Mutating a minibinder against a Poribacteria DUF5615 protein

The target is a DUF5615 domain-containing protein from Poribacteria bacterium.

Target sequence: MRPRFLLDEDMDPEVRVHLQKKQPKIEVLVIGDPGVPPKSTPDPIILEWIERNNYILVTNNRKTMPGHFENHLKTGGHVPGILIFRKKYAIRPILEMLEIIWAASDAEEYRNKIEYLPL

Starting binder sequence: NEKQKAIKARREIIKLLFEMKLSSSKLKVYGEEREKNGGKLSLELVKKELEAIKNIVDAEKKIEELMKSFSGSPEMKEYAESFKELVKKQ

Here is the predicted structure of the unmutated complex.
């Protein structure tokens, strides 16, 4: 099964536009889209949403997301996966890393894990 | 087990692909810098340029070795074409 990405609000929304232009088959949602958590949604609520909807969260939040993740698991939750960038990257490296992960991974490989990008 | 070994090998290929893409981006920057400076780079930048080229060549060779070593594994077979396409896009 191919990874399905939810872009956190701290991500440049142009990432989706360019990623889907290059590979239209990649499923990408953005915080704030219709039917998706709105901007400023607390991280614990985002984790519940990705659990229900089977999306891998993509974020720059190195600071607080790990703590929210650990608490979510501790209270009986699970996540399809969380990808955190190690630093702030320009848009092109972001696109290349996500394309590689989509093309070369099974989504299940990210279950109940945080992975820092690049791997 | 053999399934886990193949999955680890595929993860290593993904890491090598990341290195190739990052090194290719560096080469583009160095090429632009040469163009701005009449074909010249400092000695330090030339060394970094050569390192990026070496990283790309070495990563491609290692990817080929890993794909060959696990060619019988479903966990590798399923992604072999994807890896070839991703390497080709360098």
């Amino acid at each position: 099964m191919r990874p399905r990405f939810l872009l956190d609000e701290d991500m440049d929304p142009e990432v989706r536009v360019h990623l889907q232009k290059k590979q239209p088959k990649i499923e990408v949602l953005v915080i704030g889209d219709p039917g998706v958590p709105p901007k400023s949604t607390p991280d614990p609520i985002i984790l519940e949403w990705i659990e229900r909807n089977n999306y891998i969260l993509v974020t720059n939040n190195r600071k607080t997301m790990p703590g929210h993740f650990e608490n979510h698991l501790k209270t009986g939750g699970h996540v399809p996966g969380i990808l955190i960038f190690r630093k702030k990257y320009a848009i092109r490296p972001i696109l290349e890393m996500l394309e590689i992960i989509w093309a070369a991974s099974d989504a299940e490989e990210y279950r109940n894990k945080i992975e820092y990008l690049p791997l | 087990n053999e399934k886990q070994k193949a999955i680890k090998a595929r993860r290593e290929i993904i890491k090598l692909l990341f290195e190739m893409k990052l090194s290719s981006s560096k080469l583009k920057v160095y090429g632009e810098e040469r163009e701005k400076n009449g074909g010249k780079l400092s000695l330090e930048l030339v060394k970094k340029e050569l390192e990026a080229i070496k990283n790309i060549v070495d990563a491609e060779k290692k990817i080929e070795e890993l794909m060959k070593s696990f060619s019988g594994s479903p966990e590798m077979k399923e992604y072999a074409e994807s890896f070839k396409e991703l390497v080709k896009k360098q």

All structures and binding outcomes here came from computational prediction, and none was measured.

The first variant was I7L, in the binder's first helix, where I7 had no stable contact with the target. It came out ahead in the prediction and became the baseline. L7 made no stable contact either, so any effect was probably indirect. Binder R11 and L86 picked up packing on target L119 and A103, respectively, while binder R10 lost a hydrogen bond to the backbone of target A104.

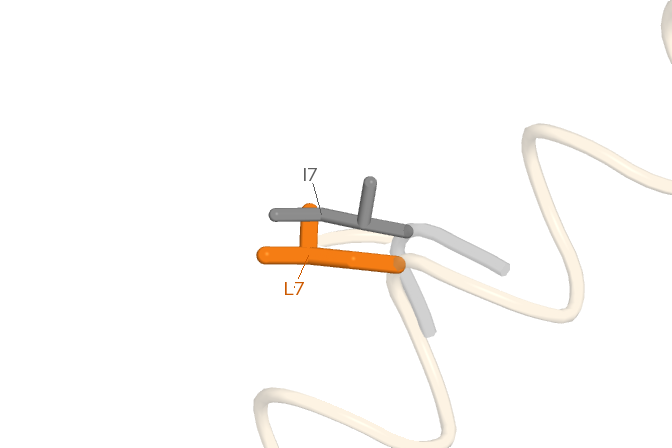
I7L, with no target residue near enough to draw; close-ups show the old side chain in gray, the new one in orange and target residues in blue. These views use one predicted model apiece and draw its polar contacts as dashes; the text counts only contacts that most of the models share.

Next came S25D/S82V. S25, in helix 1, had hydrogen-bonded to target E96, and S82, in helix 3, to the backbone of target A103. Predicted affinity increased, and both mutations joined the baseline. D25 formed a salt bridge with target R92, despite lying near the like-charged E96, and V82 packed on target A103 and A104. Either the charge pair or the nonpolar packing may have outweighed what was lost, including binder L86's packing and the salt bridge from binder K89 to target E99.

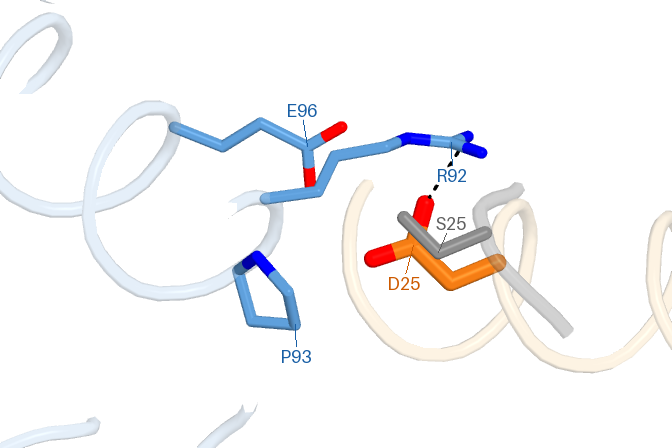
S25D with target R92, P93 and E96.

L22A/F83M changed a leucine resting on target P118 and a phenylalanine resting on target A104. The pair was predicted to be highly damaging and was dropped. A22 no longer reached the target, M83 still packed on A104, and binder Y79 lost its hold on target R2. A flexible methionine may have supported helix 3 less well than the ring, though the shorter side chain at 22 could also have contributed.

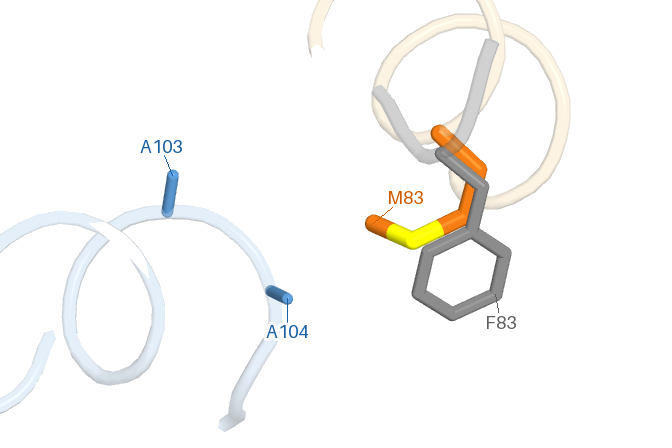
F83M with target A103 and A104.

In R10K/F18Y, the arginine had formed salt bridges with target D106 and E109, and the phenylalanine had lain on a hydrophobic patch made of target M97, I100, I101, L117, P118 and L119. This variant was far inferior by the score. K10 kept only E109, while Y18 gained E96 but lost I101, L117 and L119. A hydroxyl plausibly fitted that greasy patch poorly, and lysine offers less hydrogen bonding than arginine.

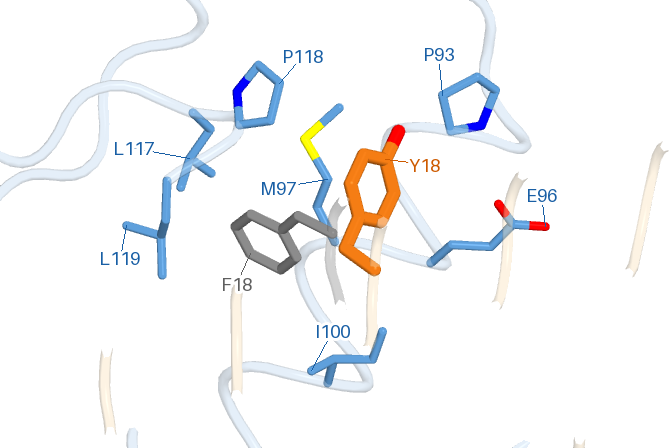
F18Y with target residues including E96, M97, I100 and P118.

G31A/E78K altered a glycine with no lasting target contact and a helix 3 glutamate near the like-charged target D106. It came out behind in the prediction. A31 made no contact, and K78 formed a salt bridge with D106 but also sat near target R2. The swap may simply have traded one repulsion for another, although G31A could not be ruled out.

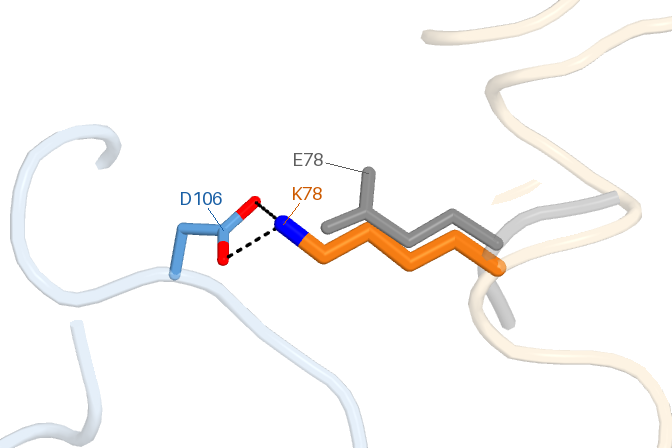
E78K with target D106.

R11L/L17F replaced an arginine that paired with target E115 and packed on L119, along with a leucine that packed on target I100. Predicted affinity decreased sharply, and the binder could not be placed reliably. Leucine cannot form the salt bridge, and phenylalanine may have been too bulky at 17, but there were no trustworthy contacts to test either idea.

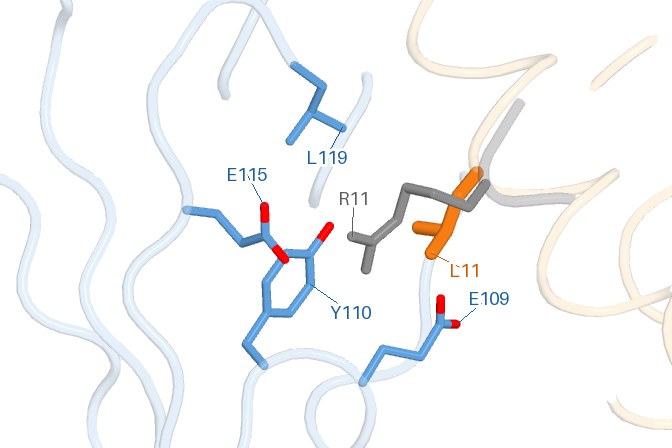
R11L with target E109, Y110, E115 and L119.

L86A shortened a helix 3 leucine that only grazed target A103 and A104. The variant was predicted to bind more weakly. A86 had no stable target contact, and new packing by binder L22 and D25 on target P93 and R92 did not compensate. The leucine apparently mattered more than its light contact suggested, perhaps by supporting neighboring side chains.

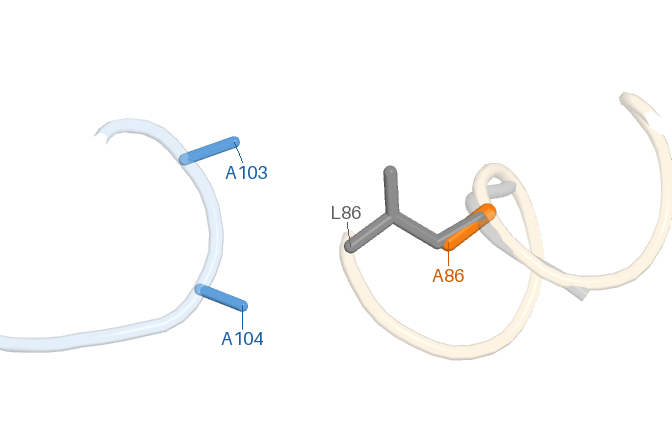
L86A with target A103 and A104.

R11E/K15Q reversed the charge facing target E115 and neutralized a lysine that lay against target L119. It fell far behind in the prediction, with no dependable binding arrangement. Putting a glutamate opposite E115 would turn attraction into repulsion, which seemed a likely cause, though K15Q was not tested separately.

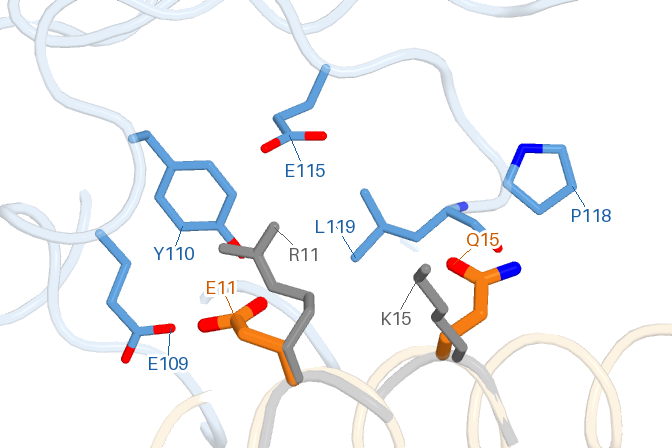
R11E/K15Q overlaid on the earlier design's pose, with target E109, Y110, E115, P118 and L119.

E78K/Y79F changed the glutamate near target D106 and the adjacent tyrosine. Y79 had hydrogen-bonded to target R2 and D106, including the D106 backbone, and packed on both as well as A104 and S105. The variant was predicted to bind much more weakly. F79 retained only A104, K78 made no stable contact, and binder I14, F18 and F83 each lost some packing. The missing hydroxyl probably loosened the grip on this polar loop, with E78K possibly adding to the cost.

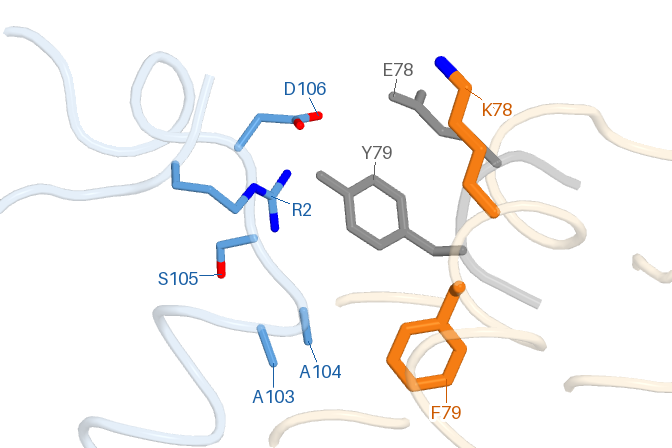
Y79F/E78K with target R2, A103, A104, S105 and D106.

R10G/F18L removed the arginine bridging target D106 and E109 and shrank the residue on the hydrophobic patch around target M97 and I100. By the score it was greatly inferior, and its position on the target was uncertain. Glycine gives up the salt bridges and tends to destabilize helices, while leucine covers less surface than phenylalanine. This variant alone could not separate those effects.

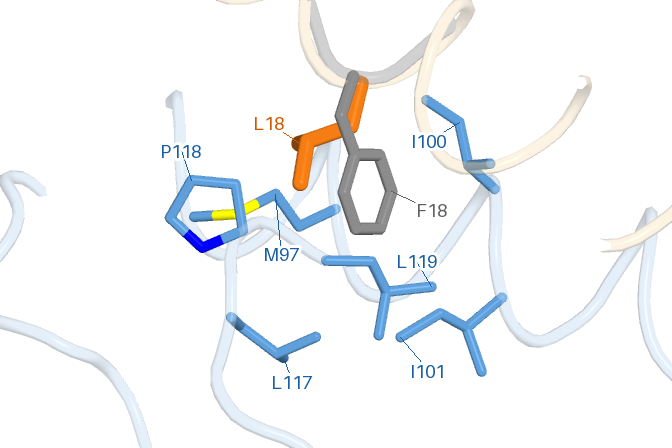
F18L overlaid on the earlier design's pose, with target residues including M97, I100 and L119.

F18L/L22S paired the same substitution on the hydrophobic patch with a change to the leucine touching target P118. The combination was predicted to be advantageous and became the baseline. L18 packed on target M97, I100 and L119, and S22 had no stable contact. Binder I14 gained target S105 and binder K21 gained I100, while V82 lost A104. Smaller side chains may have let helix 1 settle differently. In hindsight, R10G and F83M became the stronger suspects in the earlier variants involving positions 18 and 22.

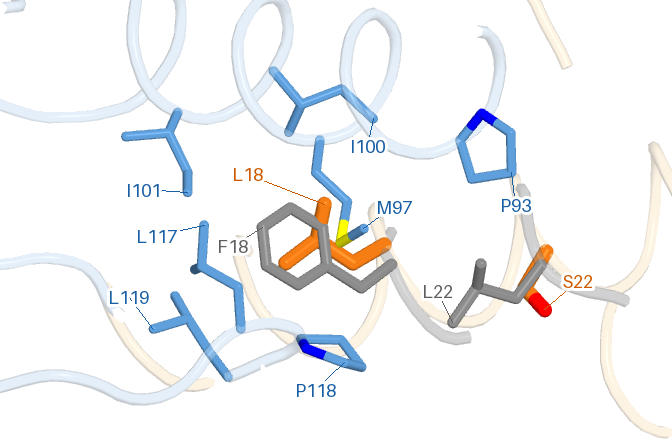
F18L/L22S with target residues including M97, I100, P118 and L119.

K15F/F83V changed the lysine on target L119 and the phenylalanine on target A104. Predicted affinity dropped steeply, and no convincing complex emerged. Valine is smaller and less suited to a helix, so it may have left a gap at 83, but the new ring at 15 could also have been responsible.

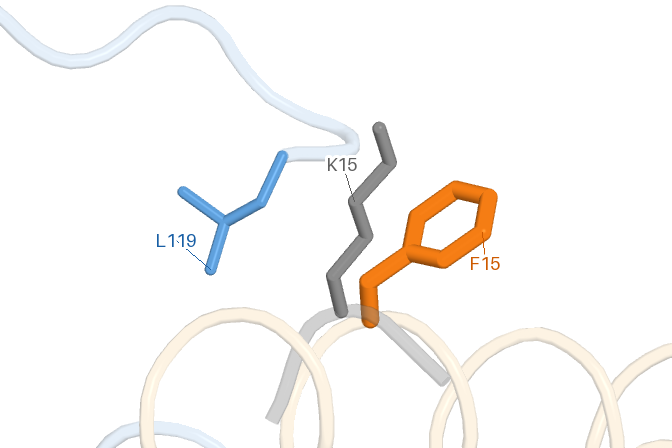
K15F with target L119.

L17R/E78R put arginines in place of the leucine on target I100 and the glutamate near target D106. The prediction put it far behind the baseline and left the docking unresolved. A charge against the nonpolar I100 would likely be costly, and R78 might have been repelled by target R2.

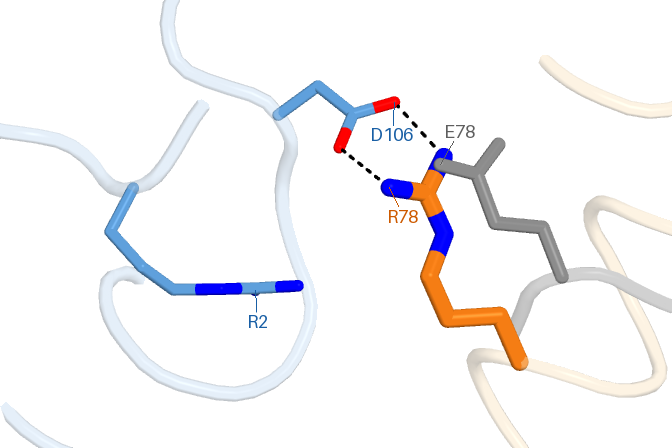
E78R with target R2 and D106.

In R11I/Y79R, the arginine had paired with target E115 while lying near K113, and the tyrosine had gripped target R2 and the A104 to D106 stretch. This was predicted to be severely damaging, and the binder found no well-defined position. It probably lost polar anchors on both helices, and R79 would have brought positive charge toward R2.

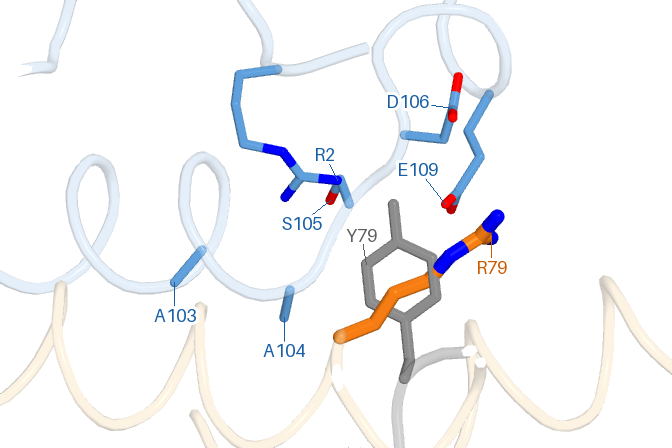
Y79R overlaid on the earlier design's pose, with target residues including R2, A104, S105 and D106.

L86N placed a polar side chain where leucine had brushed target A103 and A104. It was much inferior by the score. N86 lightly touched target I100 and A103, and binder R11 and V82 even gained packing, so the contacts did not explain the size of the drop. Together with L86A, it suggested a need for hydrophobic bulk here, possibly for the binder's own fold.

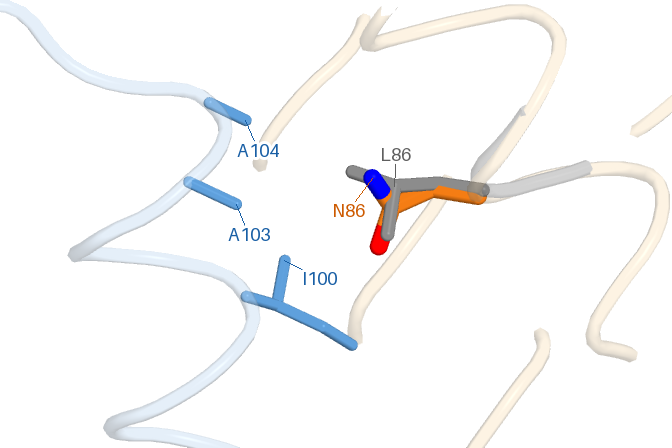
L86N with target I100, A103 and A104.

L17G stripped away the side chain that packed on target I100. Predicted affinity decreased greatly, and the model could not settle on a bound arrangement. Lost packing and a less stable helix were both plausible causes. As a lone mutation, it showed that position 17 was sensitive in its own right.

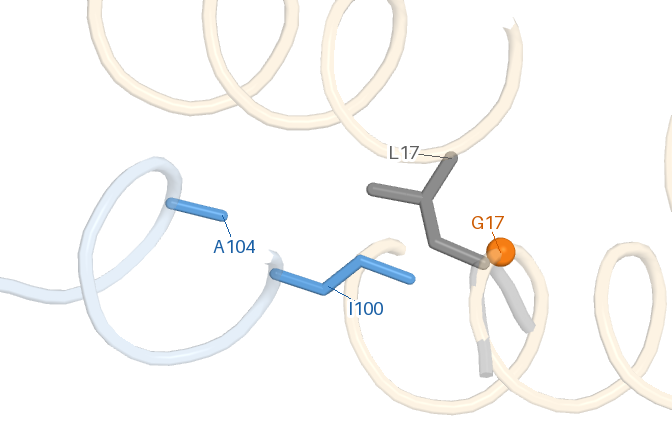
L17G overlaid on the earlier design's pose, with target I100 and A104.

I14S/F83M changed an isoleucine lying on target A104, S105 and L119 and the phenylalanine on target A104. It came out far behind in the prediction, without a reliable placement. Both mutations likely weakened the nonpolar packing around A104, though their shares could not be separated.

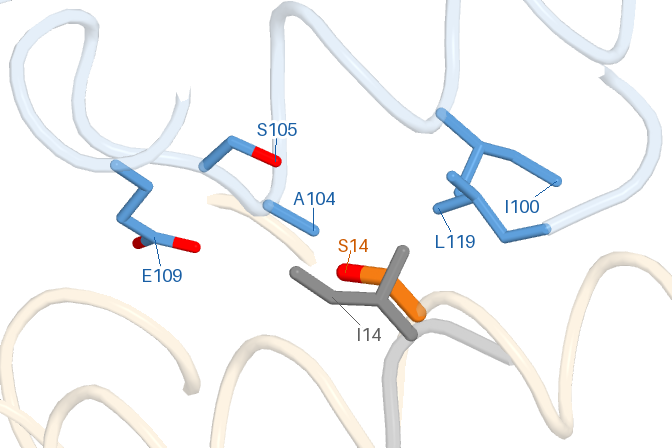
I14S with target I100, A104, S105, E109 and L119.

The best design was the baseline carrying I7L/F18L/L22S/S25D/S82V. It was predicted to bind far more tightly than the starting binder, with a confidently modelled interface.

Final binder sequence: NEKQKALKARREIIKLLLEMKSSSDKLKVYGEEREKNGGKLSLELVKKELEAIKNIVDAEKKIEELMKSFSGSPEMKEYAEVFKELVKKQ

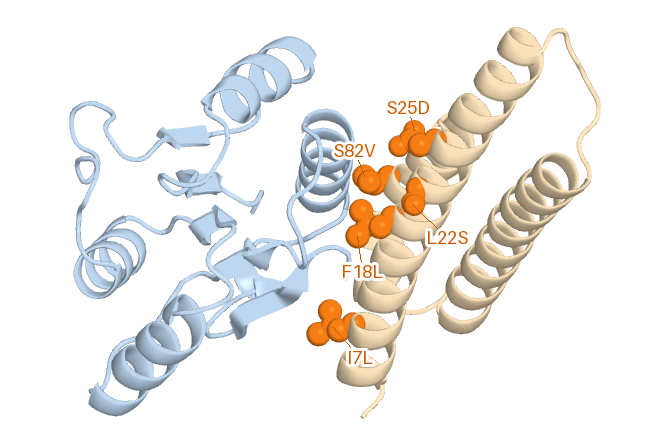
The final complex, with the target in pale blue, the binder in pale orange and side chains that differ from the start as orange spheres.

For this target, the predictions favor a nonpolar center: binder I14, L17 and L18 over target M97, I100, A104 and L119, with V82 and F83 against target A103 and A104. More bulk was not always preferred, since leucine served at 18 alongside a small serine at 22. Leucine was favored at 86 despite its light contact, and at 7 without any.

Around that center, they favor matched polar groups: arginines at binder 10 and 11 for target E109 and E115, aspartate at 25 for target R92, and tyrosine at 79 for target R2 and the S105 and D106 loop. Lysines at 15 and 21 supplied packing on target L119 and I100, respectively.

The predictions argue against glycine at 17 and alanine or asparagine at 86. With less certainty, because the mutations came in pairs, they also disfavor replacing R10, R11, K15, Y79 or F83, placing a hydroxyl at 14 or 18, and making 78 positive, even where that creates a salt bridge.